Edits to a minibinder directed against a Corynebacterium PadR family regulator

The target was a PadR family transcriptional regulator from Corynebacterium, possibly a single domain of the full protein, and the binder was a helical miniprotein of 74 residues.

Target sequence: MGKRPPFDDGSVPDVALAILLSLGEPRHGYSIMQYLQENTEGALTLGPASAYTTLKKLNEAGFIEEVESDSRRRLYRITESGAVVAERNVTKRRQFIAWAEQLLQEVQQ

Starting binder sequence: MSRDDRAYEHQKRAARREAEAALAALRRSGAPLPPPDIVDVVAAGYHILNEPVPPPRSAAELERQLLRLLRRLQ

Backbone model:
Amino acid sequence: MGKRPPFDDGSVPDVALAILLSLGEPRHGYSIMQYLQENTEGALTLGPASAYTTLKKLNEAGFIEEVESDSRRRLYRITESGAVVAERNVTKRRQFIAWAEQLLQEVQQ
Amino acid sequence: MSRDDRAYEHQKRAARREAEAALAALRRSGAPLPPPDIVDVVAAGYHILNEPVPPPRSAAELERQLLRLLRRLQ
Repeated sequence: MGKRPPFDDGSVPDVALAILLSLGEPRHGYSIMQYLQENTEGALTLGPASAYTTLKKLNEAGFIEEVESDSRRRLYRITESGAVVAERNVTKRRQFIAWAEQLLQEVQQ
Repeated sequence: MSRDDRAYEHQKRAARREAEAALAALRRSGAPLPPPDIVDVVAAGYHILNEPVPPPRSAAELERQLLRLLRRLQ
């Protein structure tokens, strides 16, 4: 009986999704964190421990991988399966928002 | 200093702050086994340094790892 991979139902939390979306090009872990801070206006607050555990889970799930770089700093890139899961998760959120907006109008009546 | 170097140094300082808080928390806890959240702080710090660190088997070993990490993050 093997260990279940992280995110095995194809759903990823917002922080993991944001990391995947930050990898339109390969990035070092510290660059990912800087990118998220700048592009979410601080909405996604992620300390080093949280960032590390999320990157580790994404790597274990096969959604990102380390690429060869200099020996001092690890570079990450999104995999094909990571891109697929990111697209699915964005689509689900878009669909939920469309649905929620309709219901919100009824609540505000 | 480059943008990447500045970002790296920023993350090192953040890891140092987390490690300092974790060391204080570990000493207050008195627990014999390594608390998982503190193990994660140590692992993240060594990951930033691109250095391996074995999983600790005891709170005493975890404290030694934290102290070493703090010296490396100065």

The site comprised a helical surface of the target, including Y30, Q34, P48 and Y52, and a nearby loop bearing R72, R73 and R74. The binder faced it with its first two helices. All structures and effects described here were computed, and none was measured experimentally. Each mutant was built on and compared with the best design so far, termed the reference, which was initially the starting binder. Edits always refer to binder residues.

A7I/N50G was predicted to be an upgrade to binding. In helix 1, I7 lay against target Y30 and Q34 as alanine had, but offered more nonpolar surface. In the loop after helix 2, G50 gave up the asparagine's hydrogen bond to target R74 and only grazed target R72. Binder D4 gained a hydrogen bond to target Y30 and a salt bridge to target R73, while binder H47 lost its hydrogen bond to target R74 and settled against target Y76. Better packing at position 7 may have contributed, although neither edit was tested alone. This mutant became the reference.

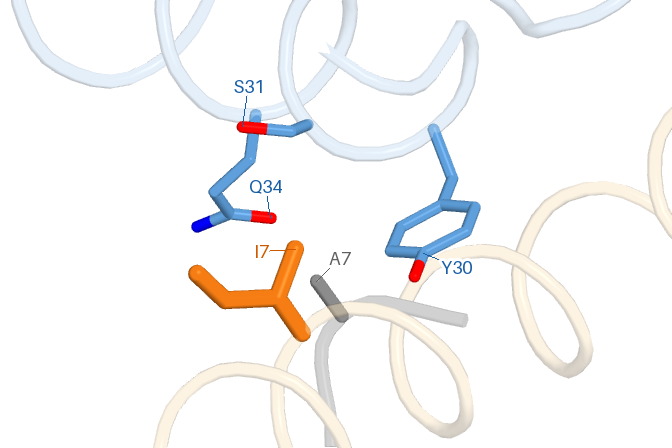
A7I near target Y30, S31 and Q34, with the old side chain in gray, the new one in orange and target residues in blue. Only one of the repeated predictions is pictured each time, with dashes for its possible hydrogen bonds; only those that persist from model to model count as bonds in the text.

The complex bearing I7V/H10Q was likely no different in strength from that of the reference. V7 retained target Y30 and Q34 and added S31, while Q10 skimmed target Q34 just as histidine had. A smaller branched side chain appeared adequate at position 7. The reference was unchanged.

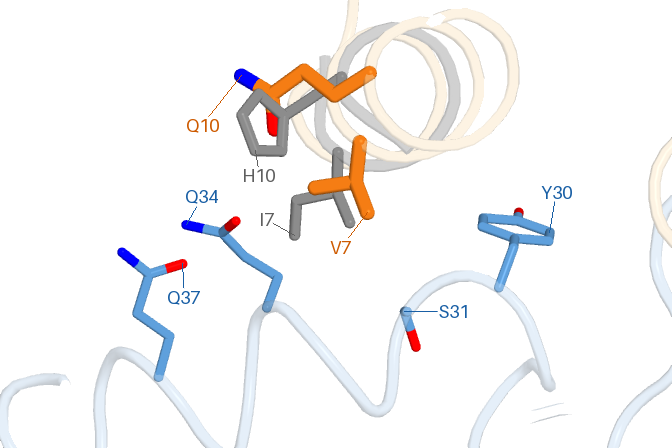
I7V and H10Q with target Y30, S31, Q34 and Q37.

A14S/D40A/A43I greatly hurt predicted binding, and the binder adopted a different pose. A14 in helix 1 had rested on target P48, and A43 in helix 2 on target Y52, but neither replacement kept a stable contact. Position 40 moved from target T53 to W99, outside the original site. A polar group beside the proline or a branched one beside the tyrosine may have disturbed the fit, but the causes could not be separated. The edits were discarded.

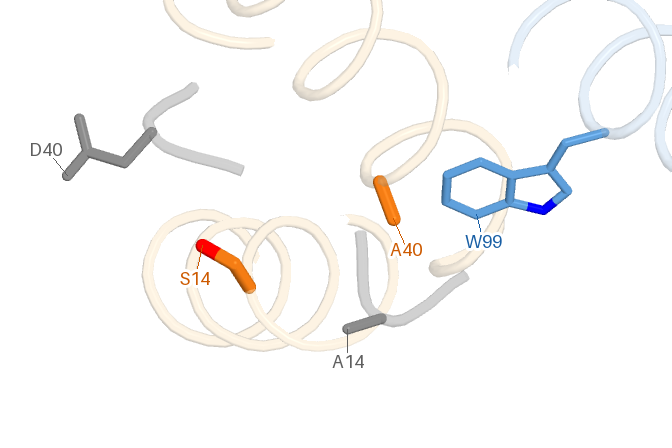
D40A and A14S with target W99, the old binder being superimposed on the new pose.

H10R/Q11F/A43E ranked as an upgrade in modelled binding. R10 formed a hydrogen bond to target Q34, which histidine had scarcely reached. F11 kept the glutamine's contacts with target Y30 and M33 and extended to P48, placing an aromatic ring on a largely nonpolar patch. E43 formed a salt bridge with target K56, whereas alanine had simply rested against target Y52. Each edit suited its surroundings, so none could be singled out. All three entered the reference.

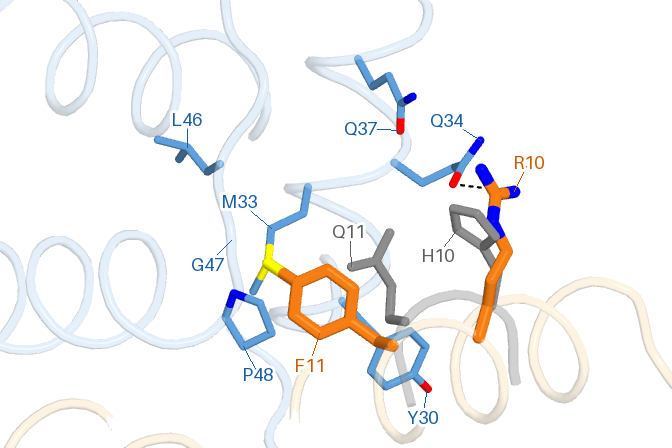
Q11F and H10R with target Y30, M33, Q34 and P48 and their neighbors.

With Y8F/R10N/I48P, the complex was expected to be far looser, and no reliable binding pose was found. In the reference, binder Y8 lay against target Y30 and R73, binder R10 was hydrogen-bonded to target Q34, and binder I48 touched target P48. Asparagine may have been too short to reach Q34, and proline, lacking a backbone NH, may have distorted helix 2. The mutant was set aside.

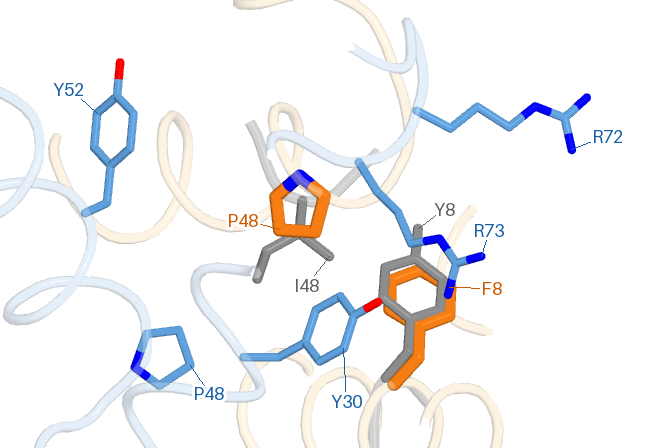
Y8F and I48P with target Y30, P48, Y52, R72 and R73.

R3H/Y8F neither helped nor hurt computed binding. H3 lost the arginine's salt bridge to target E38, while F8 preserved the contacts with target Y30 and R73. Both that salt bridge and the tyrosine hydroxyl thus seemed dispensable, which suggested that Y8F alone did not account for the preceding result. The reference was retained.

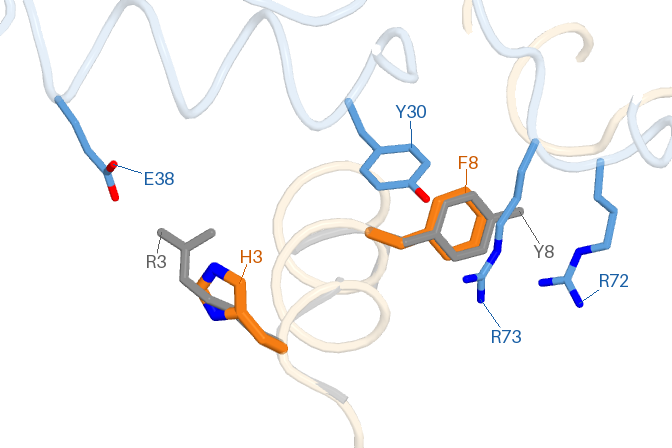
Y8F and R3H with target Y30, E38, R72 and R73.

E18A/G50F was a large predicted downgrade and gave no dependable model of the complex. Binder E18 had lain along target G47 and P48 and hydrogen-bonded to the backbone of target A49, a bond that an alanine side chain cannot make. Phenylalanine also introduced bulk where glycine had just brushed target S71 and R72. Either change could have been responsible, and neither was kept.

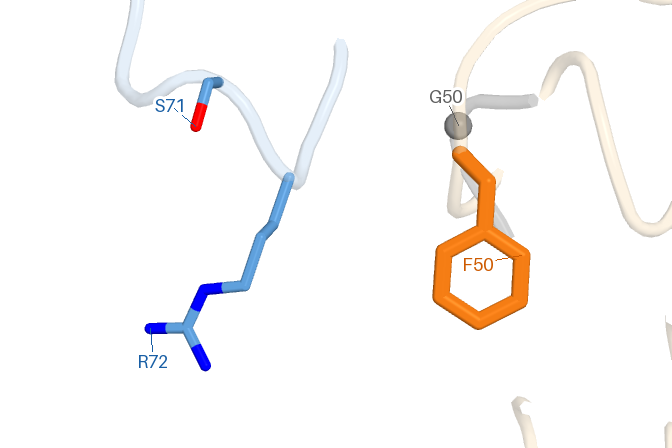
G50F beside target S71 and R72.

The complex containing I7L/Y8S was likely much weaker than the reference complex. L7 maintained the contacts with target Y30 and Q34, but S8 hardly reached target Y30 and R73, and binder D4 lost its salt bridge to that arginine. Removal of the ring was the more plausible cause, although it was not isolated here. The mutant was not carried forward.

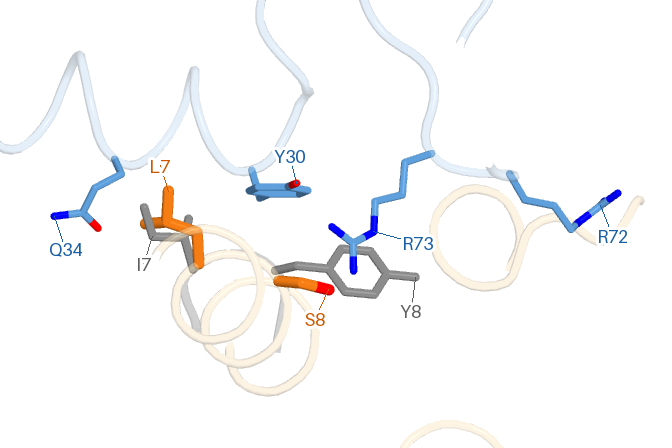
I7L and Y8S with target Y30, Q34, R72 and R73.

Y8F/F11R/E43Q hurt modelled binding severely, leaving no credible pose. F11R put a charge where the ring had covered target Y30, M33 and P48, and E43Q removed the charge that had paired with target K56. Because Y8F had been tolerated earlier, these two were the likelier causes. The reference stood.

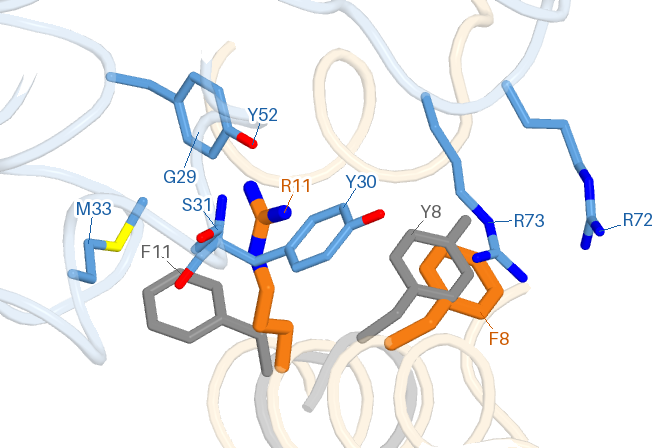
F11R and Y8F superimposed on the earlier design's pose, with target residues including Y30, M33, Y52 and R73.

D40Q/H47A was predicted to be neutral for binding. In helix 2, Q40 made fuller contact with target T53 than aspartate had. A47 still touched target Y52 but lost the histidine's contacts with target R74 and Y76, including the hydrogen bond to Y76. Either these interactions contributed little or Q40 offset their loss. The edits were not adopted.

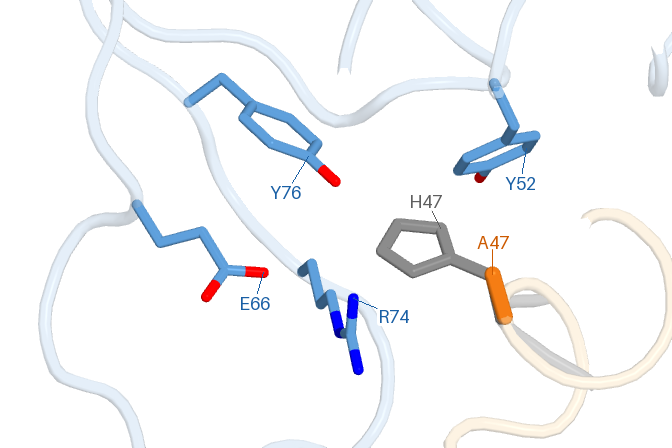
H47A with target Y52, E66, R74 and Y76.

L49W, in helix 2, likely loosened the complex. Tryptophan, like leucine, made only marginal contact with target R72, and binder I7 gained a contact with target S31. These contacts did not explain the decline. Leucine was retained.

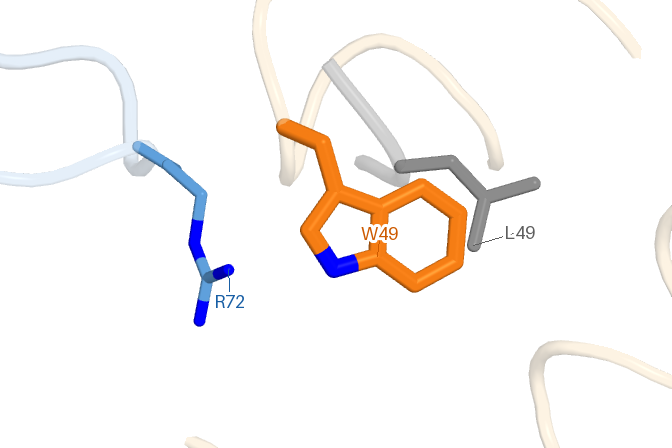
L49W beside target R72.

I48T helped computed binding. Threonine gave up the contact that isoleucine had made with target P48 and formed no lasting one of its own, but E51 in the following binder loop gained a salt bridge to target R72. The benefit was therefore probably indirect, perhaps arising from a small adjustment at the end of helix 2. This mutant became the reference.

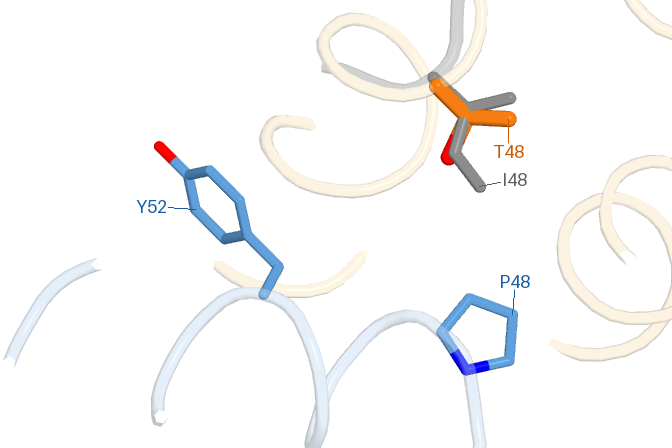
I48T with target P48 and Y52.

I7H/F11K/D40T amounted to a major downgrade in expected binding, and the binder could not be placed with confidence. The edits replaced the nonpolar residues covering target Y30, M33, Q34 and P48 with polar or charged ones, and altered the residue against target T53. As with F11R, a positive charge on the nonpolar patch was a plausible but unisolated cause. The mutant was discarded.

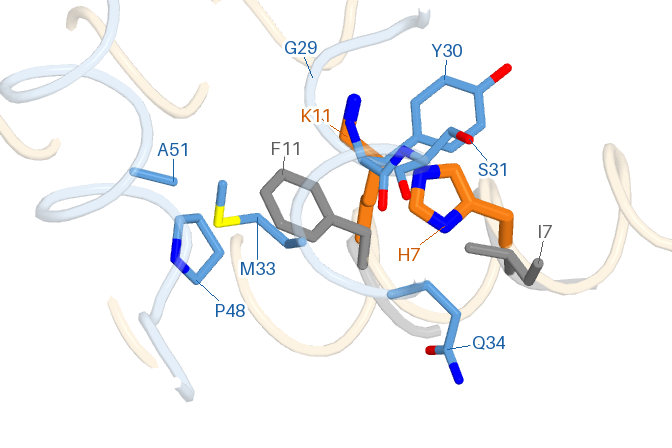
F11K and I7H superimposed on the earlier design's pose, with target residues including Y30, M33, Q34 and P48.

The complex with R10M/E18R was likely far looser, and no convincing pose emerged. Methionine could not reproduce the hydrogen bond from R10 to target Q34. Arginine, a hydrogen-bond donor, was a poor substitute for a glutamate that presumably accepted its bond from the backbone NH of target A49. The result was consistent with a need for E18, although both mutants at that position carried a second edit. The reference did not change.

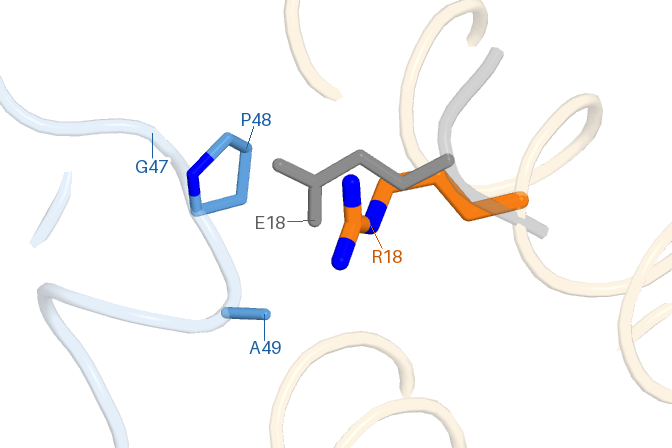
E18R with target G47, P48 and A49.

Y8I greatly hurt predicted binding. Isoleucine still touched target Y30 and R73, but binder D4 lost its hydrogen bond to Y30, and binder D4 and D5 both lost their salt bridges to R73. Binder K12 also came close to that like-charged arginine. Together with the phenylalanine and serine mutants, this suggested that a flat ring at position 8 held target R73 in place for the aspartates. Tyrosine was kept.

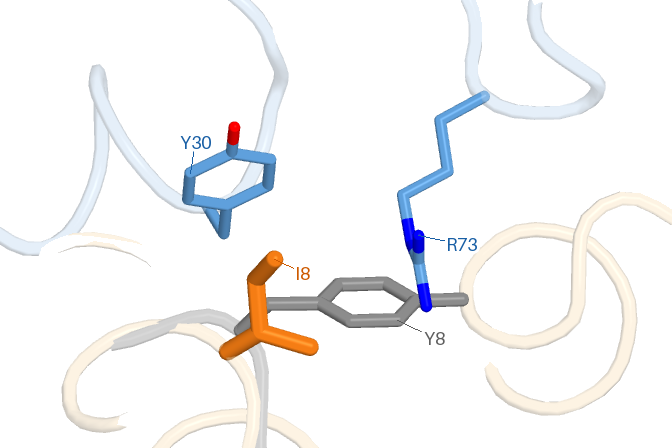
Y8I with target Y30 and R73.

A14Y was a downgrade to modelled binding. Tyrosine contacted target P48 as alanine had and found no further partner. The contacts gave no clear cause, though the larger ring may have crowded a closely fitting spot. The edit was not taken up.

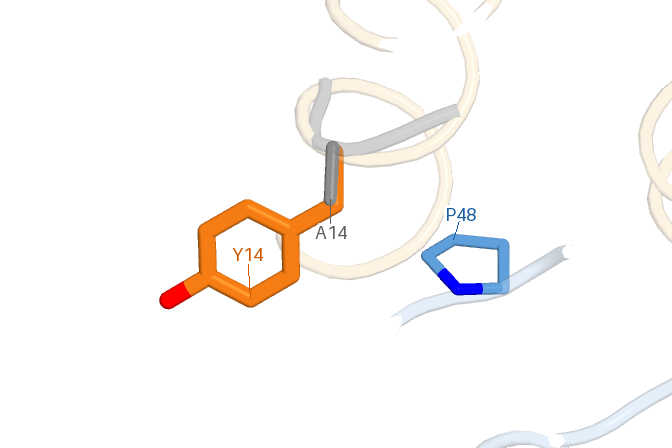
A14Y beside target P48.

A15F was expected to give a much looser complex, and it yielded no trustworthy pose. Binder A15 had also rested on target P48, and helix 1 probably ran too close to the target there to admit a phenyl ring. Alanine was retained.

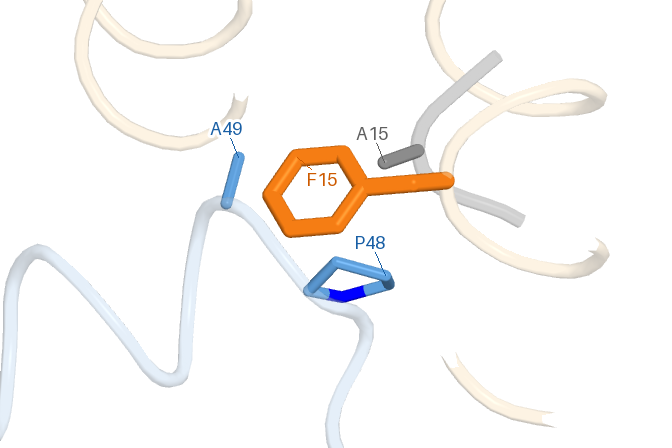
A15F with target P48 and A49.

The best design overall was the reference established by I48T, carrying A7I/H10R/Q11F/A43E/I48T/N50G. It was predicted to bind far better than the starting binder, and its interface was modelled with confidence.

Final binder sequence: MSRDDRIYERFKRAARREAEAALAALRRSGAPLPPPDIVDVVEAGYHTLGEPVPPPRSAAELERQLLRLLRRLQ

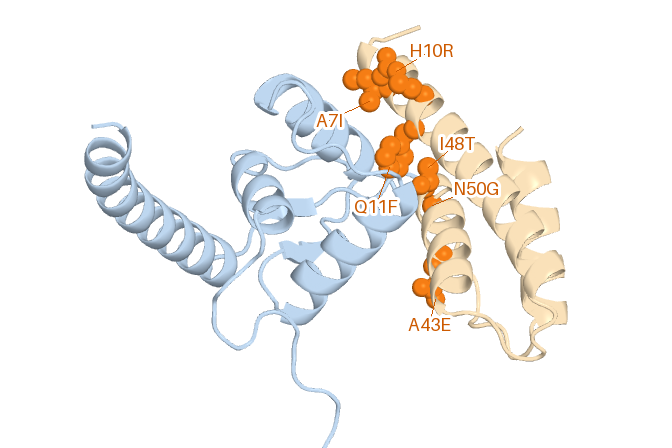
The whole final complex, with the target in pale blue, the binder in pale orange and side chains differing from the start as orange spheres.

Overall, the predictions favored a binder whose first helix covered the target surface from Y30 to P48. They preferred an aromatic ring at binder position 8, against target Y30 and R73, with binder D4 and D5 pairing with that arginine, and small alanines at binder positions 14 and 15, against target P48. With support only from combined edits, they also favored isoleucine or valine at position 7, phenylalanine at 11, arginine at 10 for target Q34, and glutamate at 18 for the backbone of target A49.

Around helix 2, the favored design placed binder E43 opposite target K56 and binder E51 opposite target R72, with threonine at binder position 48 and glycine at 50. Binder R3, D40 and H47 appeared more replaceable. The predictions argued against removing the ring at binder position 8, adding bulk at 14 or 15, or placing tryptophan at 49 and, less directly, against positive charge at 11, loss of E18 and proline in helix 2.